# Side-chain preferences at a minibinder interface with YdbC

A loop tryptophan, offering a broad aromatic face, is the most distinctive residue of this site on the putative oxidoreductase YdbC. Mutants of a 65-residue minibinder are compared here with the template, the best design up to that point. However plausible they seem, all structures and binding effects described are computed, not measured.

Target sequence: MPALEFTFPGPDGPTINRMGFGAMRVCGPNVWGMPEDPESARPLLRRVVELGVDFIDTADAYGPGTSEQLLAEALHPYPKGLIIATKGGLLRPPDKSWQRDARPEYLQAACEASLERLKVECIDLYQLHAPDESVRFEDSVKALARLREQGKVRMVGLSNVSVAQLEVASEIVPIVSVQNRFNLGDQKHADVLAACHRQGIAFLPWYPLGSGELTKSGAAAAAVAGELGVTPGQVALAWLLHLSPVVVPIPGTSKIAHLEQNLAAAQIQLSDAQMTRLGGVQLG

Starting binder: MYDDDKEDEFGMTLAVKVQFLKAMFGGSDEEFIDYLRDVARNLGITPEQAEAARQQMRREFRRRR

Predicted structure:
Amino acid sequence: MPALEFTFPGPDGPTINRMGFGAMRVCGPNVWGMPEDPESARPLLRRVVELGVDFIDTADAYGPGTSEQLLAEALHPYPKGLIIATKGGLLRPPDKSWQRDARPEYLQAACEASLERLKVECIDLYQLHAPDESVRFEDSVKALARLREQGKVRMVGLSNVSVAQLEVASEIVPIVSVQNRFNLGDQKHADVLAACHRQGIAFLPWYPLGSGELTKSGAAAAAVAGELGVTPGQVALAWLLHLSPVVVPIPGTSKIAHLEQNLAAAQIQLSDAQMTRLGGVQLG
Amino acid sequence: MYDDDKEDEFGMTLAVKVQFLKAMFGGSDEEFIDYLRDVARNLGITPEQAEAARQQMRREFRRRR
């Protein structure tokens, strides 16, 4: 049975349940604006906390601003022990596309706007959403370091980075998390996961369920799910939890029934044989 | 399965999804175009969607030159 808690590095690093929640899907279509039924979004978010989730991932790009606003409306004043992670460095132009902007001045302004929307004086975990090729990577990371020095951010994380970028960033500021795409059907960032495993920093897979019912990995997940009497999605989440104690899945949904299914995956035990059939990652 | 209705983790139209994935990918335009063609099914993108995205990216690439 894998450990069910993760403790962030550092002398005062908080401890969380490893099954988190991603708050991207609480927005409207295209992750734009309010959902059609805001009256169902707030009860969903309250249910997340009621079920024992203490780690929620959001971003200013979700909406934009809407996911953060909904979290504050539903949950503020926040329960003790709840860790809210947000991000800066992506813009949402009016055509609803996603555009990188990791300039230091922009990151400063984005963080301050997130503080206002979340109604906090300090963000628990602030992540660079993606590197921006038009900006020196070190300058973006230094902007996050300054936010931490200012007391506006408690912990710093990265998203969509390579091992080399993680190494560069770690020379500038303590990095406690990396959020990259990772699932049964796409393990391109296994080297980043391995680096997080060795360093004891959180790995947050985005797109953790993947699409893959027609792939080999999807077939294996379905077979294991049949053996266990659970869903293939629950097997995918359990697999992530079994890979390393540093993996913190953040599946998101707009539906309470799916939320309950996702959290139940934390109770699934996968045998060594089942893990082998699903395909493991060599972590060292 | 997450749900029989196949809830899309992204909740996005093709055009917005392509821009989202490009923003997350971090490689050159040409590398991203090849990536979509080669791995579209694993990203929840049909081959037809990947080809449309490839054509869109090539038009944008030419415009920037």

## The N-terminal loop and first helix

Together, Asp8→Lys, Leu21→Ile and Phe25→Leu are predicted to diminish binding. The original residues only graze the target: loop residue Asp8 at Arg25, first-helix Leu21 at Trp206, and Phe25, just past that helix, at Arg100 and Lys188. The mutant cannot be placed reliably, and such marginal contacts do not reveal which mutation is responsible.

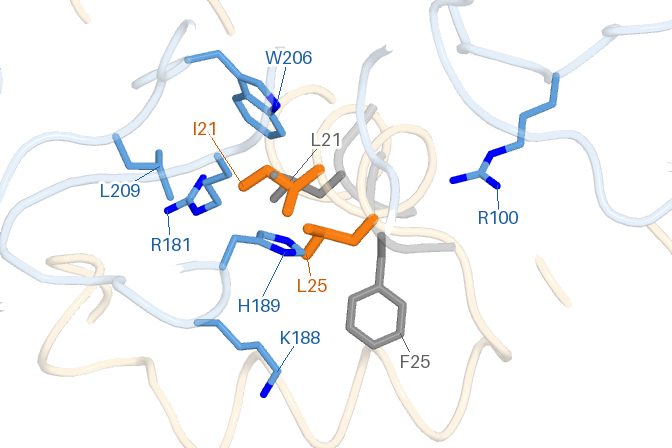
Phe25→Leu and Leu21→Ile near target Arg100, Lys188 and Trp206, with old side chains gray, new ones orange and target residues blue. These views use one predicted model apiece and draw its polar contacts as dashes; only those that persist from model to model count as bonds in the text.

Tyr2→Phe is predicted to be neutral and is not retained. Without its hydroxyl, this loop residue leaves target Leu209 and His258 for Gly233, while binder Asn42 and Leu43 gain contacts with target Tyr207. The two arrangements appear roughly equivalent.

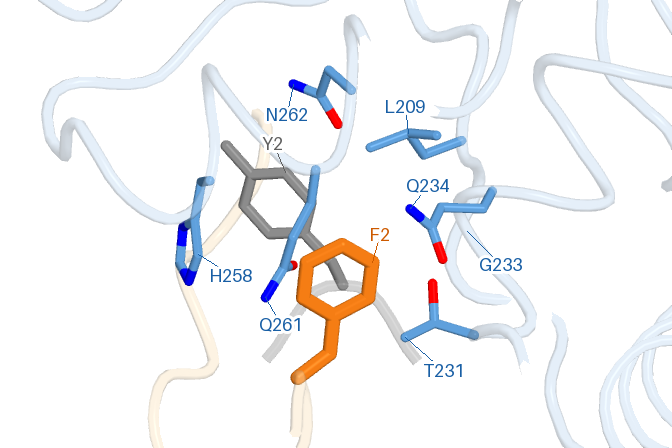
Tyr2→Phe with target Leu209, Gly233 and His258.

With Gln19→Ser, predicted affinity is higher, and this mutant becomes the template. Both side chains rest against target Ser97 from the first helix, but serine adds a hydrogen bond to the backbone of target Trp98. A short side chain probably holds its polar group at a better distance from that loop. Binder Glu9 and Phe10 also gain contacts with target Arg25 and Met24, respectively.

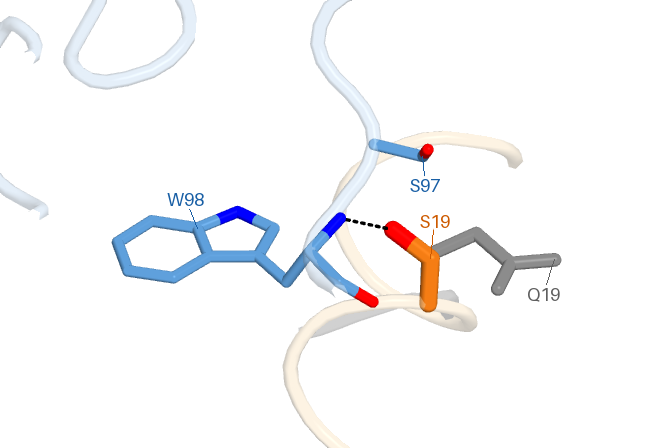
Gln19→Ser beside target Ser97 and Trp98.

Asp3→His leaves predicted affinity about the same, so the template stands. In the N-terminal loop, aspartate only brushes target Arg25 and His258, and histidine finds no lasting partner, suggesting that this negative charge contributes little.

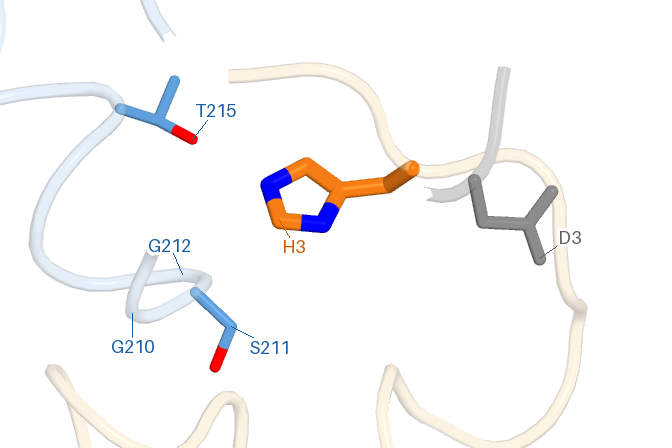
Asp3→His near target Ser211 and Thr215, with the old binder superposed on the new pose.

The mutant combining Glu9→Asp, Ser19→Arg and Ser28→Val is predicted to bind far more weakly. In the template, Glu9 lies against target Tyr207, Ser19 bonds to target Trp98, and the loop backbones of Glu9 and Ser28 bond to target Arg25 and Glu133, respectively. No dependable complex emerges for the mutant, and this comparison alone cannot apportion the loss.

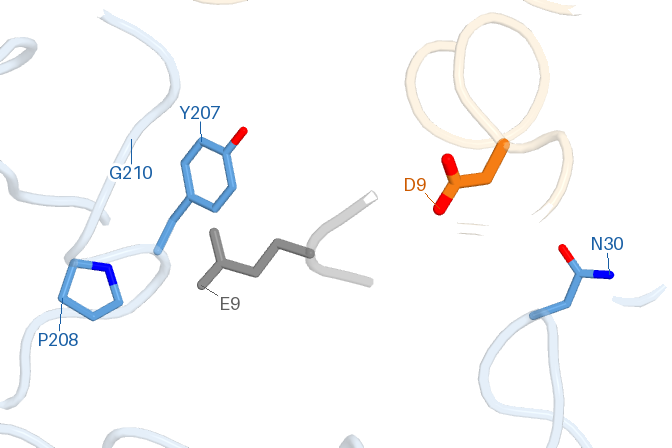
Glu9→Asp near target Asn30 and Tyr207, with the mutant superposed on the earlier pose.

Ser19→Gln, Phe20→Tyr and Thr46→Ser are jointly predicted to be deleterious. Glutamine gives up the bond to the target Trp98 backbone, and binder Val16 loses target Lys96. Tyrosine keeps phenylalanine's contacts with target Met24, Trp98 and Trp206, while loop position 46 has no persistent partner either way. The reversal at position 19 could explain the result, although a cost from placing a hydroxyl among nonpolar groups remains possible.

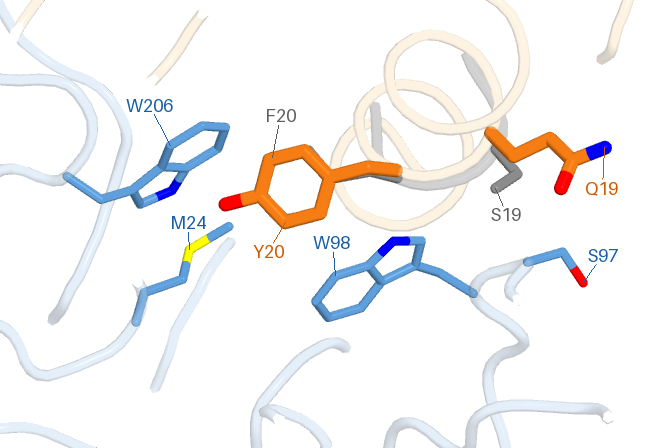
Phe20→Tyr and Ser19→Gln with target Met24, Ser97, Trp98 and Trp206.

Ser19→Arg alone is predicted to diminish binding greatly, and the template keeps serine. Its fit against target Ser97 and Trp98 gives way to an uncertain placement of the binder. Long, charged arginine probably cannot be accommodated so near the target backbone, which would suffice to explain the earlier mutant containing it.

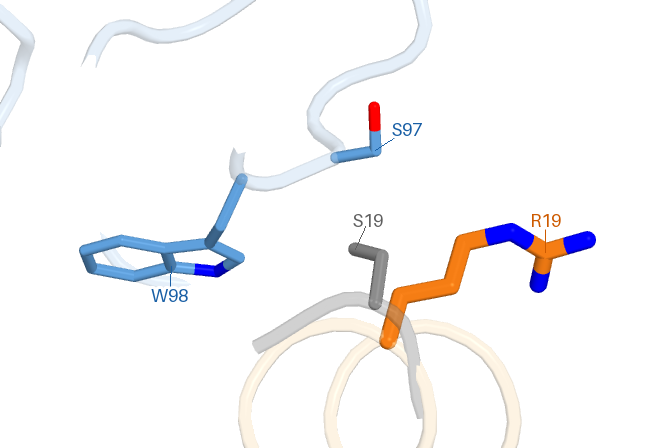
Ser19→Arg beside target Ser97 and Trp98.

Predicted binding is essentially unchanged by Met1→Leu, which is set aside. The terminal methionine lies against target Arg25 and Gly252, whereas leucine merely skims target Leu209. Hydrogen bonds from binder Glu9 and Thr13 to target Arg25 and Asn30 also disappear, at no evident net cost.

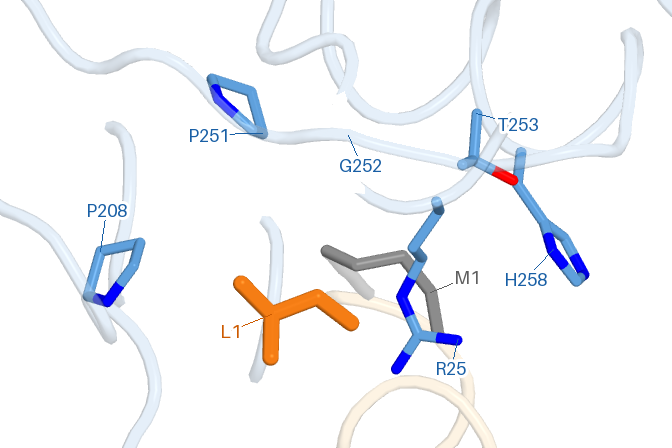
Met1→Leu near target Arg25, Gly252 and His258.

Predicted affinity is lower for Met12→Leu with Lys17→Ala. Loop residue Met12 spans target Asn30, Val31 and Trp98, but leucine reaches only Asn30; on the helix, alanine loses lysine's faint contact with target Tyr207. The binder shifts, gaining contacts through Asp8 while its Glu9 and Phe10 leave target Tyr207. Flexible methionine may suit this surface better than branched leucine, but neither mutation is isolated.

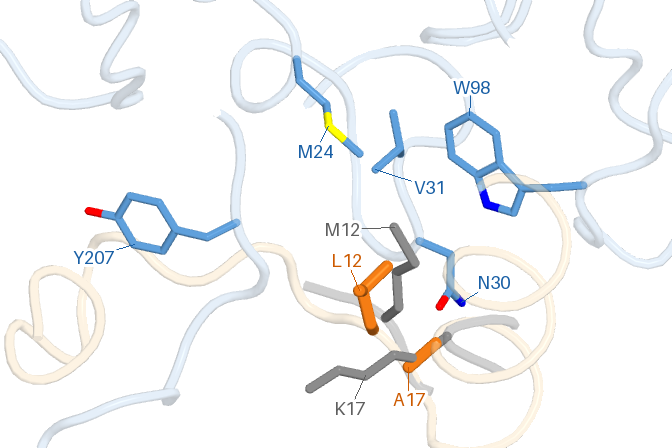
Met12→Leu and Lys17→Ala with target Asn30, Val31, Trp98 and Tyr207.

## The turn and its flanking helices

Lys22→Arg with Gly26→Gln is predicted to boost binding, and both enter the template. Helix position 22 remains positive beside target Arg100, so the like charges persist. In the turn, glycine scarcely reaches target Arg100 and Glu133, whereas glutamine lies on target Pro131 and hydrogen-bonds to Gln165 and the Asn160 backbone. The backbones of binder Phe25 and Gly27 also gain bonds to target Arg100 and Glu133. Glutamine, whose amide can both donate and accept, seems the likelier contributor, though it is not tested alone.

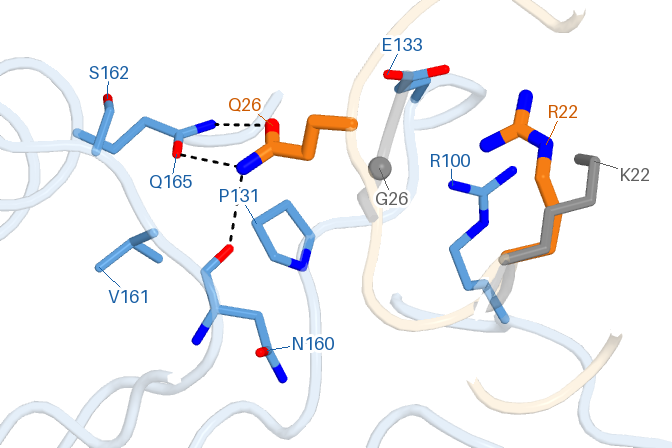
Gly26→Gln and Lys22→Arg with target Arg100, Pro131, Asn160 and Gln165.

The combination of Glu9→Asp, Met24→Phe and Leu43→Glu is predicted to be neutral and is not carried forward. Shorter aspartate largely withdraws from target Tyr207. Phenylalanine, ending the first helix, keeps methionine's contacts with target Leu90, His129, Asn160 and Trp206 and adds Ala130. On the second helix, position 43 trades target Tyr207 for a salt bridge to Arg181, which loses its hydrogen bond with binder Tyr35. Gains and losses may cancel.

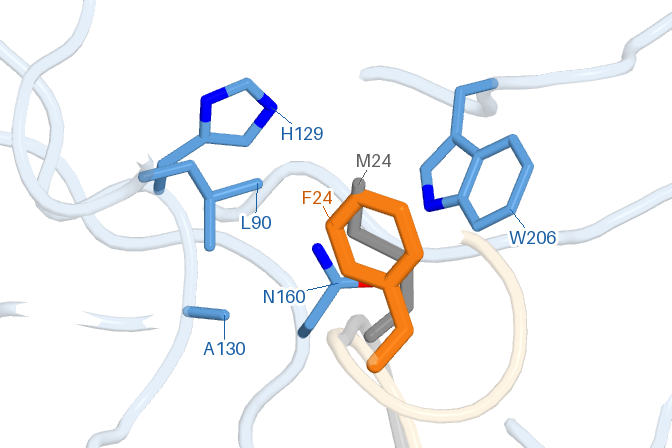
Binder Met24→Phe among target Leu90, His129, Ala130, Asn160 and Trp206.

The second-helix mutant Val39→Ser is predicted to bind more tightly and becomes the template. Valine lightly touches target Arg181 and Asp186, and serine has no stable target partner, so direct contacts do not explain the gain. Binder Asn42 acquires a backbone bond to target Arg181, while binder Gly27 loses its bond to target Glu133. A small polar residue may be easier to accommodate beside this charged patch.

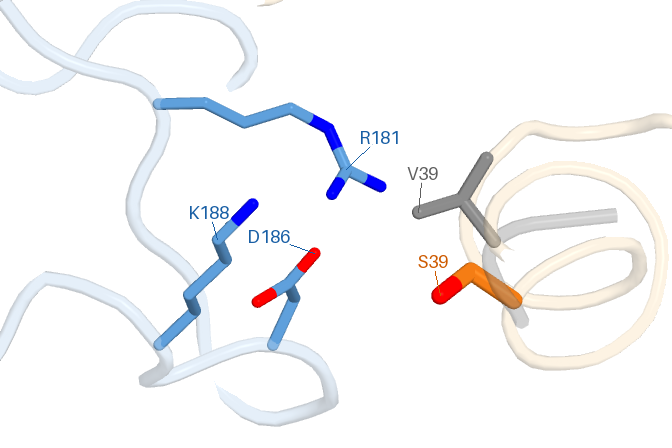
Val39→Ser near target Arg181, Asp186 and Lys188.

Ala23→Trp with Met24→Trp is predicted to be strongly deleterious. In the template, Ala23 sits against target Trp98, and binder Met24 nestles among target Leu90, His129, Asn160 and Trp206. The mutant has no convincing bound arrangement. Two adjacent indoles probably overcrowd the helix end, although either might be responsible alone.

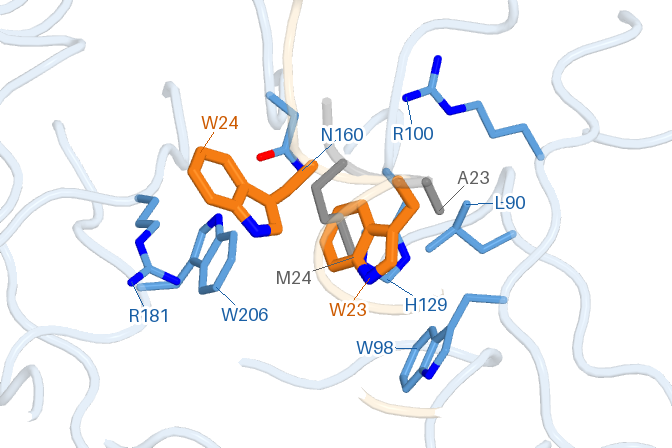
Binder Met24→Trp and Ala23→Trp with target Leu90, Trp98, His129 and Trp206.

## The tryptophan loop and the interface rim

Glu7→Leu, Ser19→Thr and Arg41→Lys are together predicted to be beneficial, and all join the template. Loop position 7, previously unengaged, now brushes target Pro29. Threonine preserves serine's contact with target Ser97 and bond to the Trp98 backbone while adding a methyl group. Helix position 41 loses its backbone bond to target Ser211, retaining only glancing contacts.

Elsewhere, binder Phe10 gains target Trp206, and binder Thr13 and Gly27 bond to target Asn30 and Glu133. Against this, binder Met24 loses target His129, and binder Asn42 its bond to target Arg181. The benefit may reflect a general resettling and cannot be assigned to one mutation.

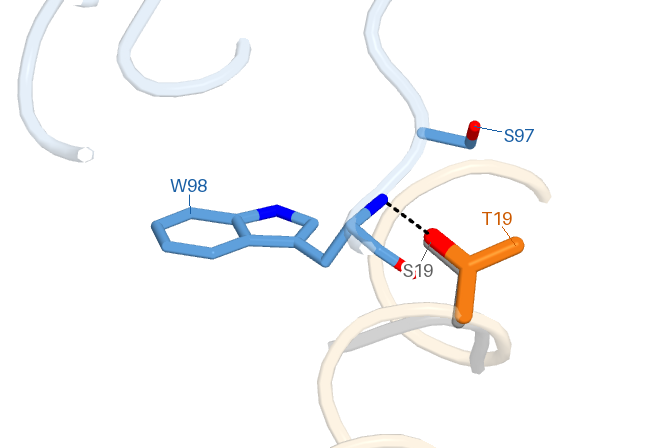
Ser19→Thr beside target Ser97 and Trp98.

Predicted affinity is far lower after Gly27→Phe, so glycine stays. Its backbone bonds to target Glu133 in the template, whereas the mutant cannot be positioned with confidence. The turn may need glycine's conformational freedom, or may lack room for a ring.

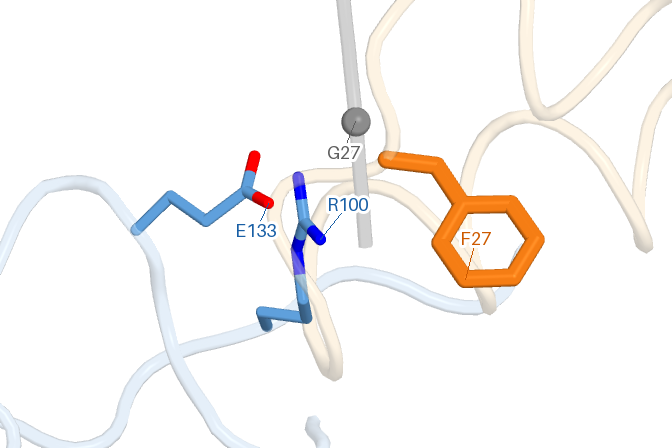
Gly27→Phe near target Arg100 and Glu133, with the mutant superposed on the earlier pose.

## The interface as a whole

The best design carries Glu7→Leu, Gln19→Thr, Lys22→Arg, Gly26→Gln, Val39→Ser and Arg41→Lys. Its interface is confidently modelled, and its predicted affinity is far higher than that of the starting binder.

Final binder: MYDDDKLDEFGMTLAVKVTFLRAMFQGSDEEFIDYLRDSAKNLGITPEQAEAARQQMRREFRRRR

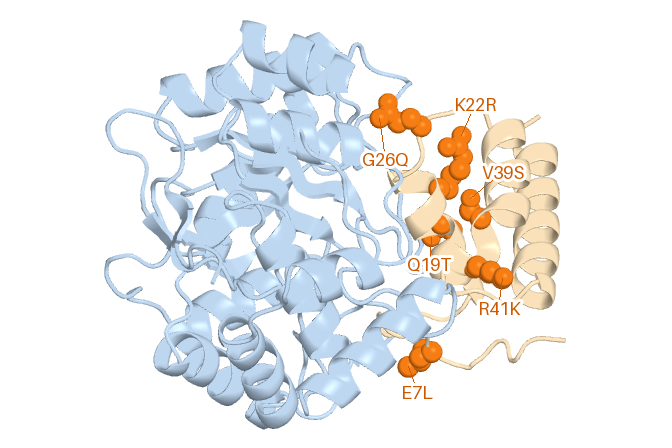
The final complex, with the target pale blue, the binder pale orange and side chains that differ from the start as orange spheres.

The predictions favor a nonpolar core in which binder Phe10, Met12, Phe20, Ala23 and Met24 cover the surface around target Trp98 and Trp206. Hydrogen bonds surround it, joining binder Glu9 to target Arg25 and Tyr207, binder Gly11 and Thr13 to target Asn30, and binder Tyr35 to target Arg181.

The clearest modelled preferences in the binder are a small hydroxyl side chain at 19, glycine over phenylalanine at 27, and serine over valine at 39. Glutamine at 26 and methionine at 12 also appear favorable, on the evidence of paired mutations, while the first three positions tolerate the substitutions tried. The predictions disfavor long side chains at 19, especially arginine, paired tryptophans at 23 and 24, and an aromatic ring in place of the turn's Gly27.